# A minibinder against a Rieske domain-containing protein

The target is a Rieske domain-containing protein from Chloroflexota.

Target sequence: MYYQKVATLADVRPGETKQVSPRSGIHILLCNVAGIMYAVKDACTHDGGILGWGGLEGNIIECPRHGAQFDVITGGVVAPPAGTPLLTYAVRIVGQDIEVGLEA

Starting binder: NEYKEYYYNKNKAPMQKEFNEIRPIVIEKGKKAGLSEEEIKKIVREIRQILYDKYYKIYKALVAEAEREAAQ

Folding the sequences together gives this model.
Amino acid sequence: MYYQKVATLADVRPGETKQVSPRSGIHILLCNVAGIMYAVKDACTHDGGILGWGGLEGNIIECPRHGAQFDVITGGVVAPPAGTPLLTYAVRIVGQDIEVGLEA
Amino acid sequence: NEYKEYYYNKNKAPMQKEFNEIRPIVIEKGKKAGLSEEEIKKIVREIRQILYDKYYKIYKALVAEAEREAAQ
Repeated sequence: MYYQKVATLADVRPGETKQVSPRSGIHILLCNVAGIMYAVKDACTHDGGILGWGGLEGNIIECPRHGAQFDVITGGVVAPPAGTPLLTYAVRIVGQDIEVGLEA
Repeated sequence: NEYKEYYYNKNKAPMQKEFNEIRPIVIEKGKKAGLSEEEIKKIVREIRQILYDKYYKIYKALVAEAEREAAQ
């Protein structure tokens, strides 16, 4: 595992999300929950819907397609129709930089 | 990949803007019509889905066009 810079703190304000693509085929949604940065795969586990186009309320993201809800801290399912948790990524802040942990 | 990130963000902003403009109107009109909180939430979710489908179609078309032009 290695960390890669994907954004800065200025890019993702509290309550906002941002998709980053540090490597081909990897789409990560950064989620700023009250100043704490989390990272999840940007695809609903129900149907592949774009989570970053949905709504983040507190730590819960709602998929805009069918309303599946996930806890972005744990990846856990909060509401159907999804039944499988989101993949999560390690996040660290270095100065103003947001870095995510990736598999080599 | 560069095209996907660009058009992802270009379509996200107007979609979210339209939803944020419509949502309070739907809530207000639903309350005046005597709809339950659950009924209003369902309508709001359906509107979000309609907006998602609209912008996703545009996004896919723009990405496909950009990829085709880059291959020429």

All structures and effects on binding described here are computed predictions, not laboratory measurements.

## The helices facing target W53 and P64

The first design changes the binder by M15->I/R45->K/R48->K. M15 rests on target W53 and R45 on target G67, while R48 lies against target G54 and P64 and forms a salt bridge with E62. The design is predicted to bind far worse, so the start remains the incumbent, the best so far. No reliable pose emerges. Lysine keeps arginine's charge but perhaps lacks its reach, though no swap can be singled out.

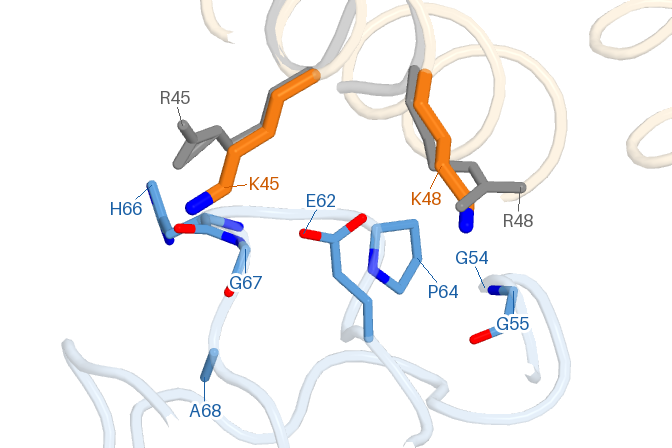
R48->K and R45->K laid onto the earlier pose near target E62, P64 and G67, with old side chains gray, new ones orange and target residues blue. In every panel, a dashed line is a polar contact in that particular model; the text goes by what most predictions agree on, which may be fewer bonds.

K12->Q replaces a lysine that hydrogen-bonds to target T17 and the backbones of T17 and G52, and leans on G52 and W53. The result is far inferior by the score and has no dependable placement. Glutamine, shorter and neutral, probably serves these acceptors less well than an ammonium group.

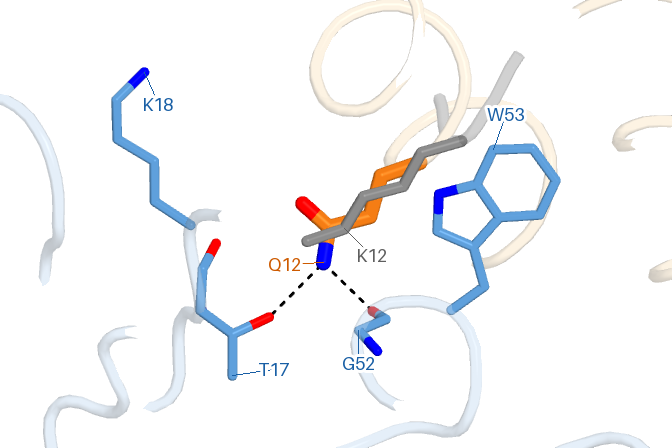
K12->Q beside target T17, G52 and W53.

R48->N/Y52->F/Y56->H alters the partner of target E62 and two tyrosines touching target I50 and W53. Binder Y52 also meets target P64 and R65 and hydrogen-bonds to the I50 backbone. Predicted binding is far worse, and the pose is uncertain. The lost charge, the lost hydroxyl and the smaller ring could each contribute.

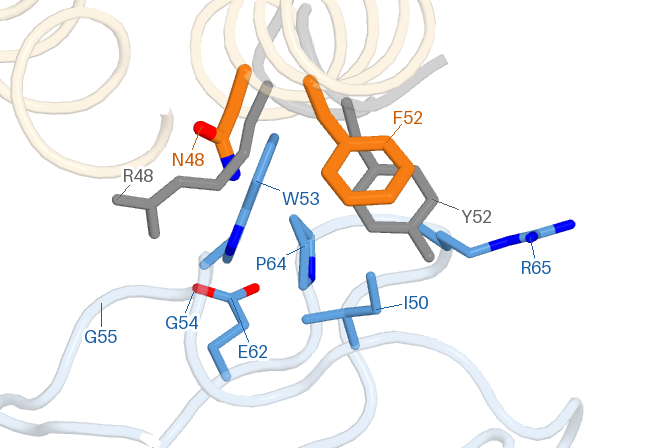
Y52->F and R48->N near target I50, W53, E62 and P64.

Y52->G removes the side chain lying among target I50, W53, P64 and R65. This design is predicted to bind far worse and finds no clear seat. Glycine presumably leaves a cavity and may also loosen the second helix.

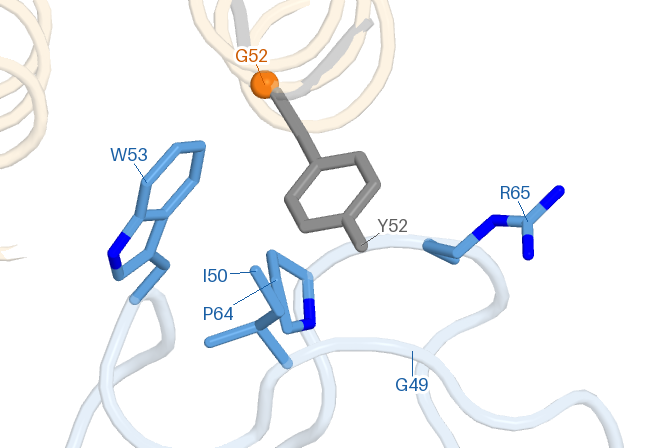
Y52->G laid onto the earlier pose among target I50, W53, P64 and R65.

## The amino terminus and first helix

N1->Y changes a terminal residue that only grazes target H27. By the score, the design is inferior. The tyrosine makes no lasting contact with the target, and the contacts do not explain the decline.

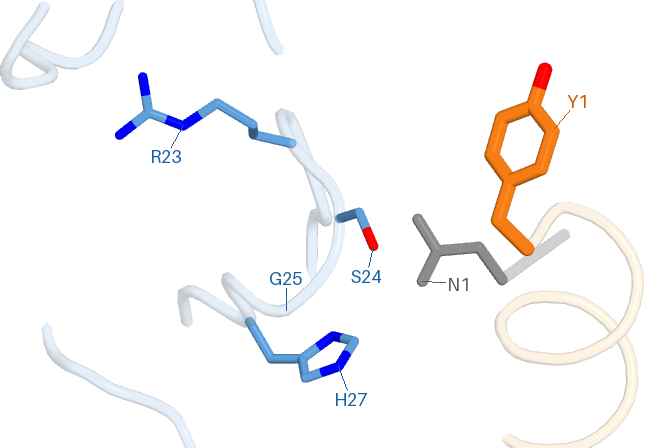
N1->Y near target S24 and H27.

In K12->R/M15->V/Q49->N, the old lysine bonds to target T17 and G52, and the methionine touches target W53. The glutamine lies against target R65 and shares a backbone hydrogen bond with P64. The design is predicted to bind far worse. Binder R12 keeps the hydrogen bonds but no longer presses on target G52, whose backbone gains a bond from binder Q16. Valine still reaches target W53, while asparagine keeps R65 and loses P64. Poorer fit at position 12 or 49 is plausible, but neither is isolated.

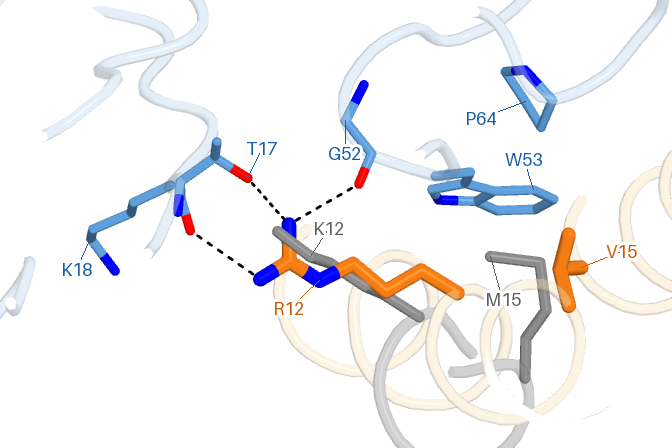
K12->R and M15->V near target T17, G52 and W53.

Y8->I replaces a tyrosine that nestles against target Q19, I50 and W53, hydrogen-bonds to D42, and bonds through its own backbone to W53. It proves far inferior by the score. Isoleucine retains the other contacts but loses the D42 bond and the packing against W53, suggesting that this site needs a long, hydroxyl-tipped ring as well as hydrophobic bulk.

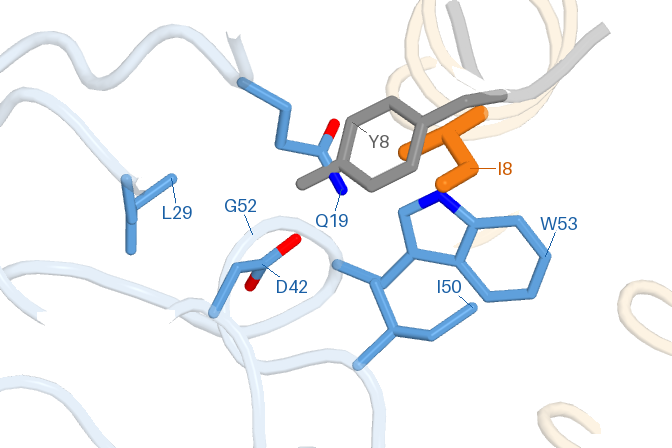
Y8->I among target Q19, D42, I50 and W53.

## Along target E62 to R65

R48->K/Y52->F/Y59->F changes the residues that respectively pair with target E62, bond to the I50 backbone and touch W53. Binding is predicted to be far worse, with no trustworthy pose. Keeping the charge and the rings is apparently insufficient, so the guanidinium group or either hydroxyl may matter.

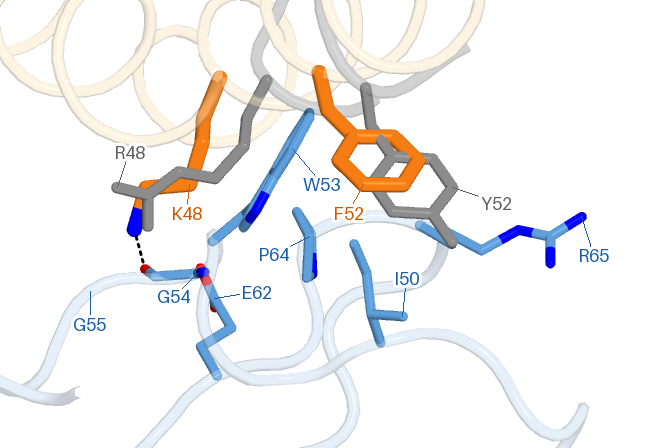
Y52->F and R48->K near target I50, W53, E62 and P64.

Q49->S shortens the residue that lies against target R65 and bonds, backbone to backbone, with P64. The design is predicted to bind better and becomes the incumbent. Serine preserves those contacts and adds a hydrogen bond to the R65 backbone. Its hydroxyl sits close to the helix, probably suiting a target loop that approaches closely.

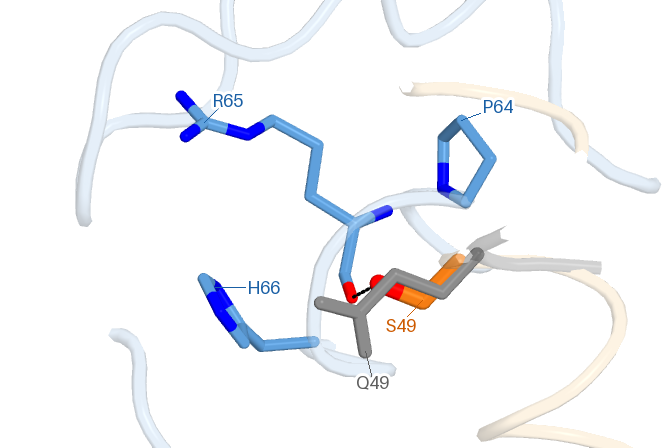
Q49->S beside target P64, R65 and H66.

With binder S49 carried forward, R48->Y replaces an arginine that in this incumbent rests on target G54 and P64. The outcome is far inferior by the score. Tyrosine keeps P64 and bonds to the target W53 backbone. Binder Y8 gains contact with target G52, and binder Q16 and R45 bond to the backbones of target W53 and P64 respectively, but binder S49 loses its P64 bond. The rearrangement seemingly cannot compensate for removing a flexible cation near target E62.

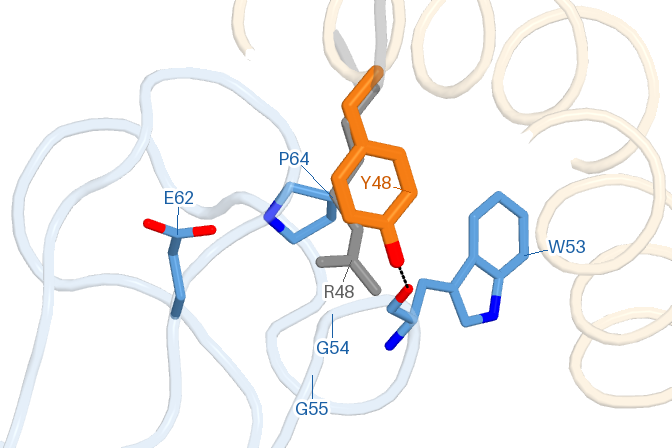
R48->Y near target W53, G54, E62 and P64.

## Around target G52, W53 and G54

E5->D/K12->Q/R48->V alters a glutamate that brushes target K18, the lysine bonded to target T17 and G52, and the arginine over target P64. This combination is predicted to bind far worse, and its placement is unresolved. The lysine swap, already damaging alone, could be enough to account for it.

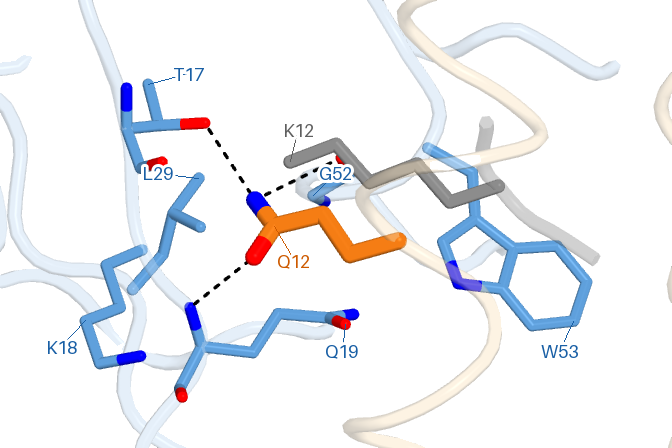
K12->Q near target T17, K18, G52 and W53.

Q16->K exchanges a glutamine that hydrogen-bonds to the backbone of target G54. The score marks the design as inferior. Lysine makes the same bond, so the contacts offer no explanation, although partly burying a charge may carry a cost.

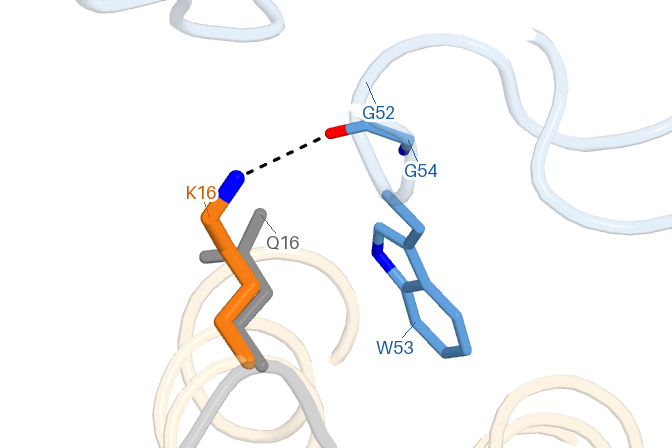
Q16->K beside target G52, W53 and G54.

N1->Q/K12->M/S49->N changes the terminus, now faintly touching target S21, the lysine at target T17 and G52, and the serine bonded to target P64 and R65. Predicted binding is far worse, without a credible pose. Methionine's side chain cannot donate hydrogen bonds, and asparagine may fit less well than serine, but their effects cannot be separated.

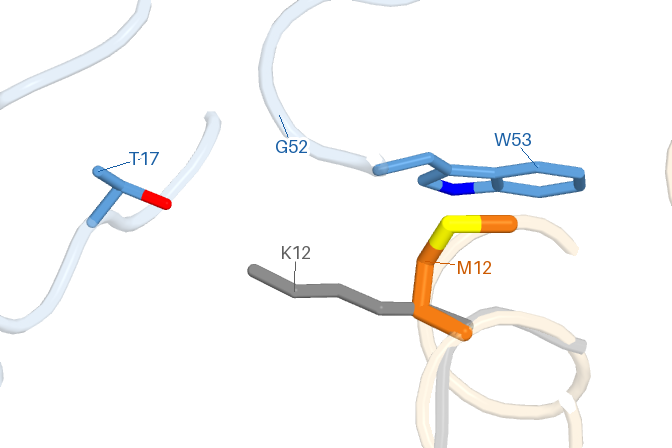
K12->M laid onto the earlier pose near target T17, G52 and W53.

Y52->H puts a smaller ring where tyrosine bonds to the target I50 backbone and fills the space by W53, P64 and R65. It is far inferior by the score, and no settled complex results. Histidine is probably too short and polar to do both jobs.

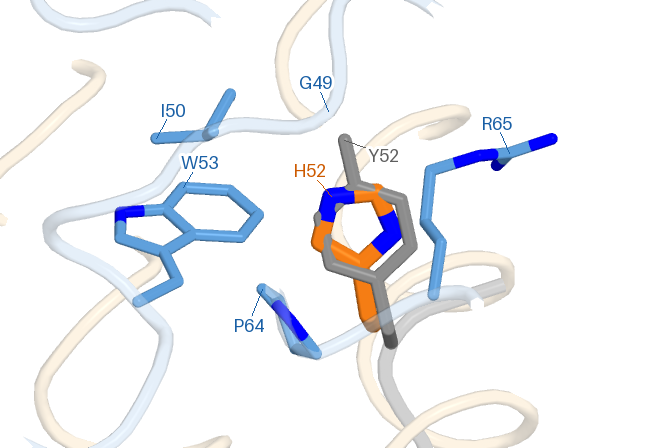
Y52->H among target I50, W53, P64 and R65.

M15->W enlarges a side chain resting on target W53. The design is predicted to bind far worse and cannot be placed with confidence. A rigid indole may crowd a space to which flexible methionine adapts.

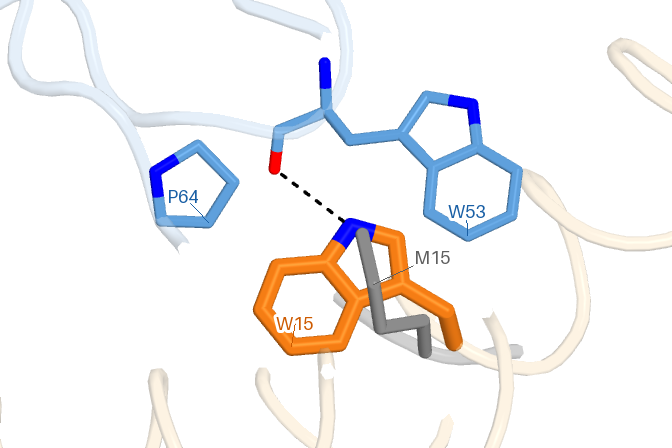
M15->W near target W53 and P64.

K12->Q returns alone, now on the serine-bearing incumbent, replacing the lysine that bonds to target T17 and G52 and flanks W53. It is again far inferior by the score, with an uncertain pose. The serine's added bond apparently does not relieve the need for lysine's reach or charge.

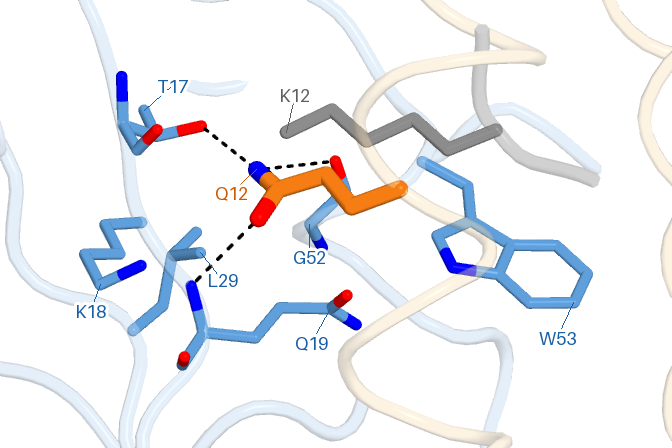
K12->Q near target T17, Q19, G52 and W53.

Y8->K/K12->Q/Y52->K replaces three residues that surround target W53 and hydrogen-bond to target D42, T17 and I50 respectively. The design is predicted to bind far worse, and no convincing arrangement appears. Each position has proved sensitive alone, and lysines are unlikely to reproduce the broad faces of the tyrosines.

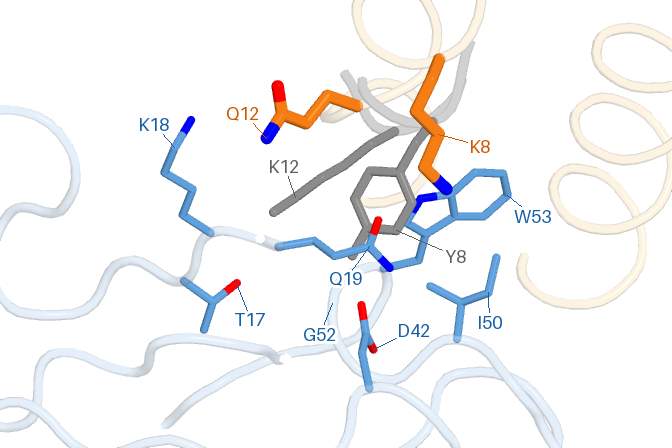
Y8->K and K12->Q laid onto the earlier pose near target T17, D42, I50 and W53.

## The rim of the interface

N11->S trims another neighbor of target W53. By the score, it is inferior to the incumbent. Serine still touches that tryptophan, but binder Y55 no longer does, which suggests that asparagine helps hold the surrounding side chains in place.

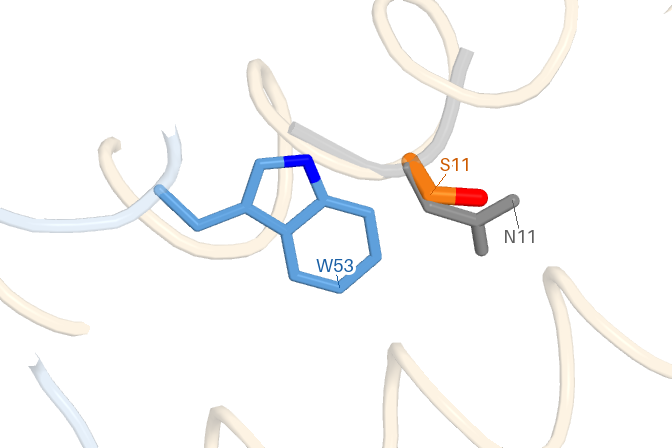
N11->S beside target W53.

K4->E/P14->A/F19->V changes three residues of the first helix, none in steady contact with the target. The design is predicted to bind better and becomes the incumbent. Binder E4 just skims target H27, while the alanine and valine make no regular target contact. Elsewhere, binder Q16 gains a bond to the target W53 backbone, and binder R48 recovers its salt bridge with target E62. Binder R45 leaves target G67, and binder S49 loses its backbone bond to target P64. Replacing proline may regularize the helix and so adjust the interface indirectly, but no swap is tested separately.

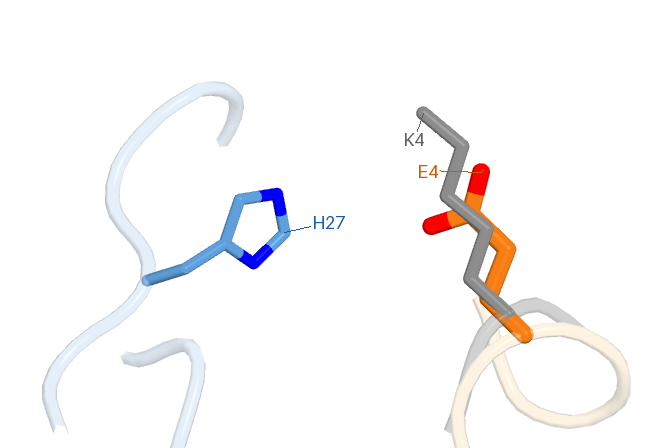
K4->E near target H27.

## The whole interface

The best design overall carries K4->E/P14->A/F19->V/Q49->S. It is predicted to bind far better than the start, with a confidently modelled interface.

Final binder: NEYEEYYYNKNKAAMQKEVNEIRPIVIEKGKKAGLSEEEIKKIVREIRSILYDKYYKIYKALVAEAEREAAQ

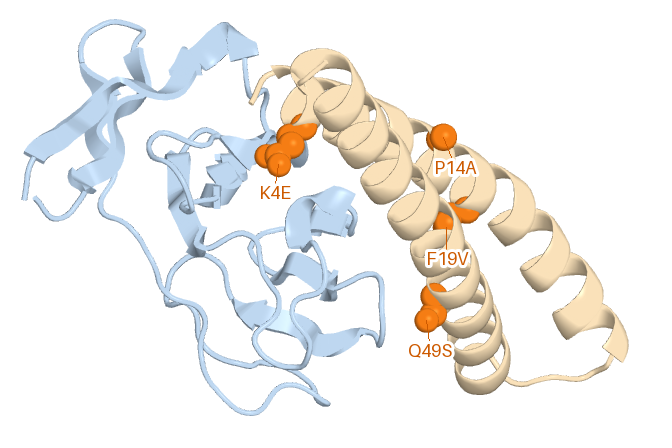
The final complex, with the target pale blue, the binder pale orange and side chains that differ from the start as orange spheres.

The predictions favor a binder that encloses target W53 and hydrogen-bonds to the backbone nearby. Binder positions 8, 12 and 52 are central: a tyrosine at 8 reaching target D42, a lysine at 12 reaching target T17 and G52, and a tyrosine at 52 reaching the target I50 backbone. Around the tryptophan, binder M15 is preferred to a bulky ring and N11 to the shorter serine. Binder Y55, Y56 and Y59 add cover over target I50 and W53, though their individual worth is untested.

Along target E62 to R65, the predictions favor arginine at binder position 48 and a small hydrogen-bonding serine at 49. In the final model, binder R45 joins R48 in pairing with target E62. Neutral glutamine is preferred to lysine at binder position 16, and a first helix without proline may help. The swaps to avoid are those that shrink the central tyrosines, remove the charge at 12 or 48, or crowd position 15.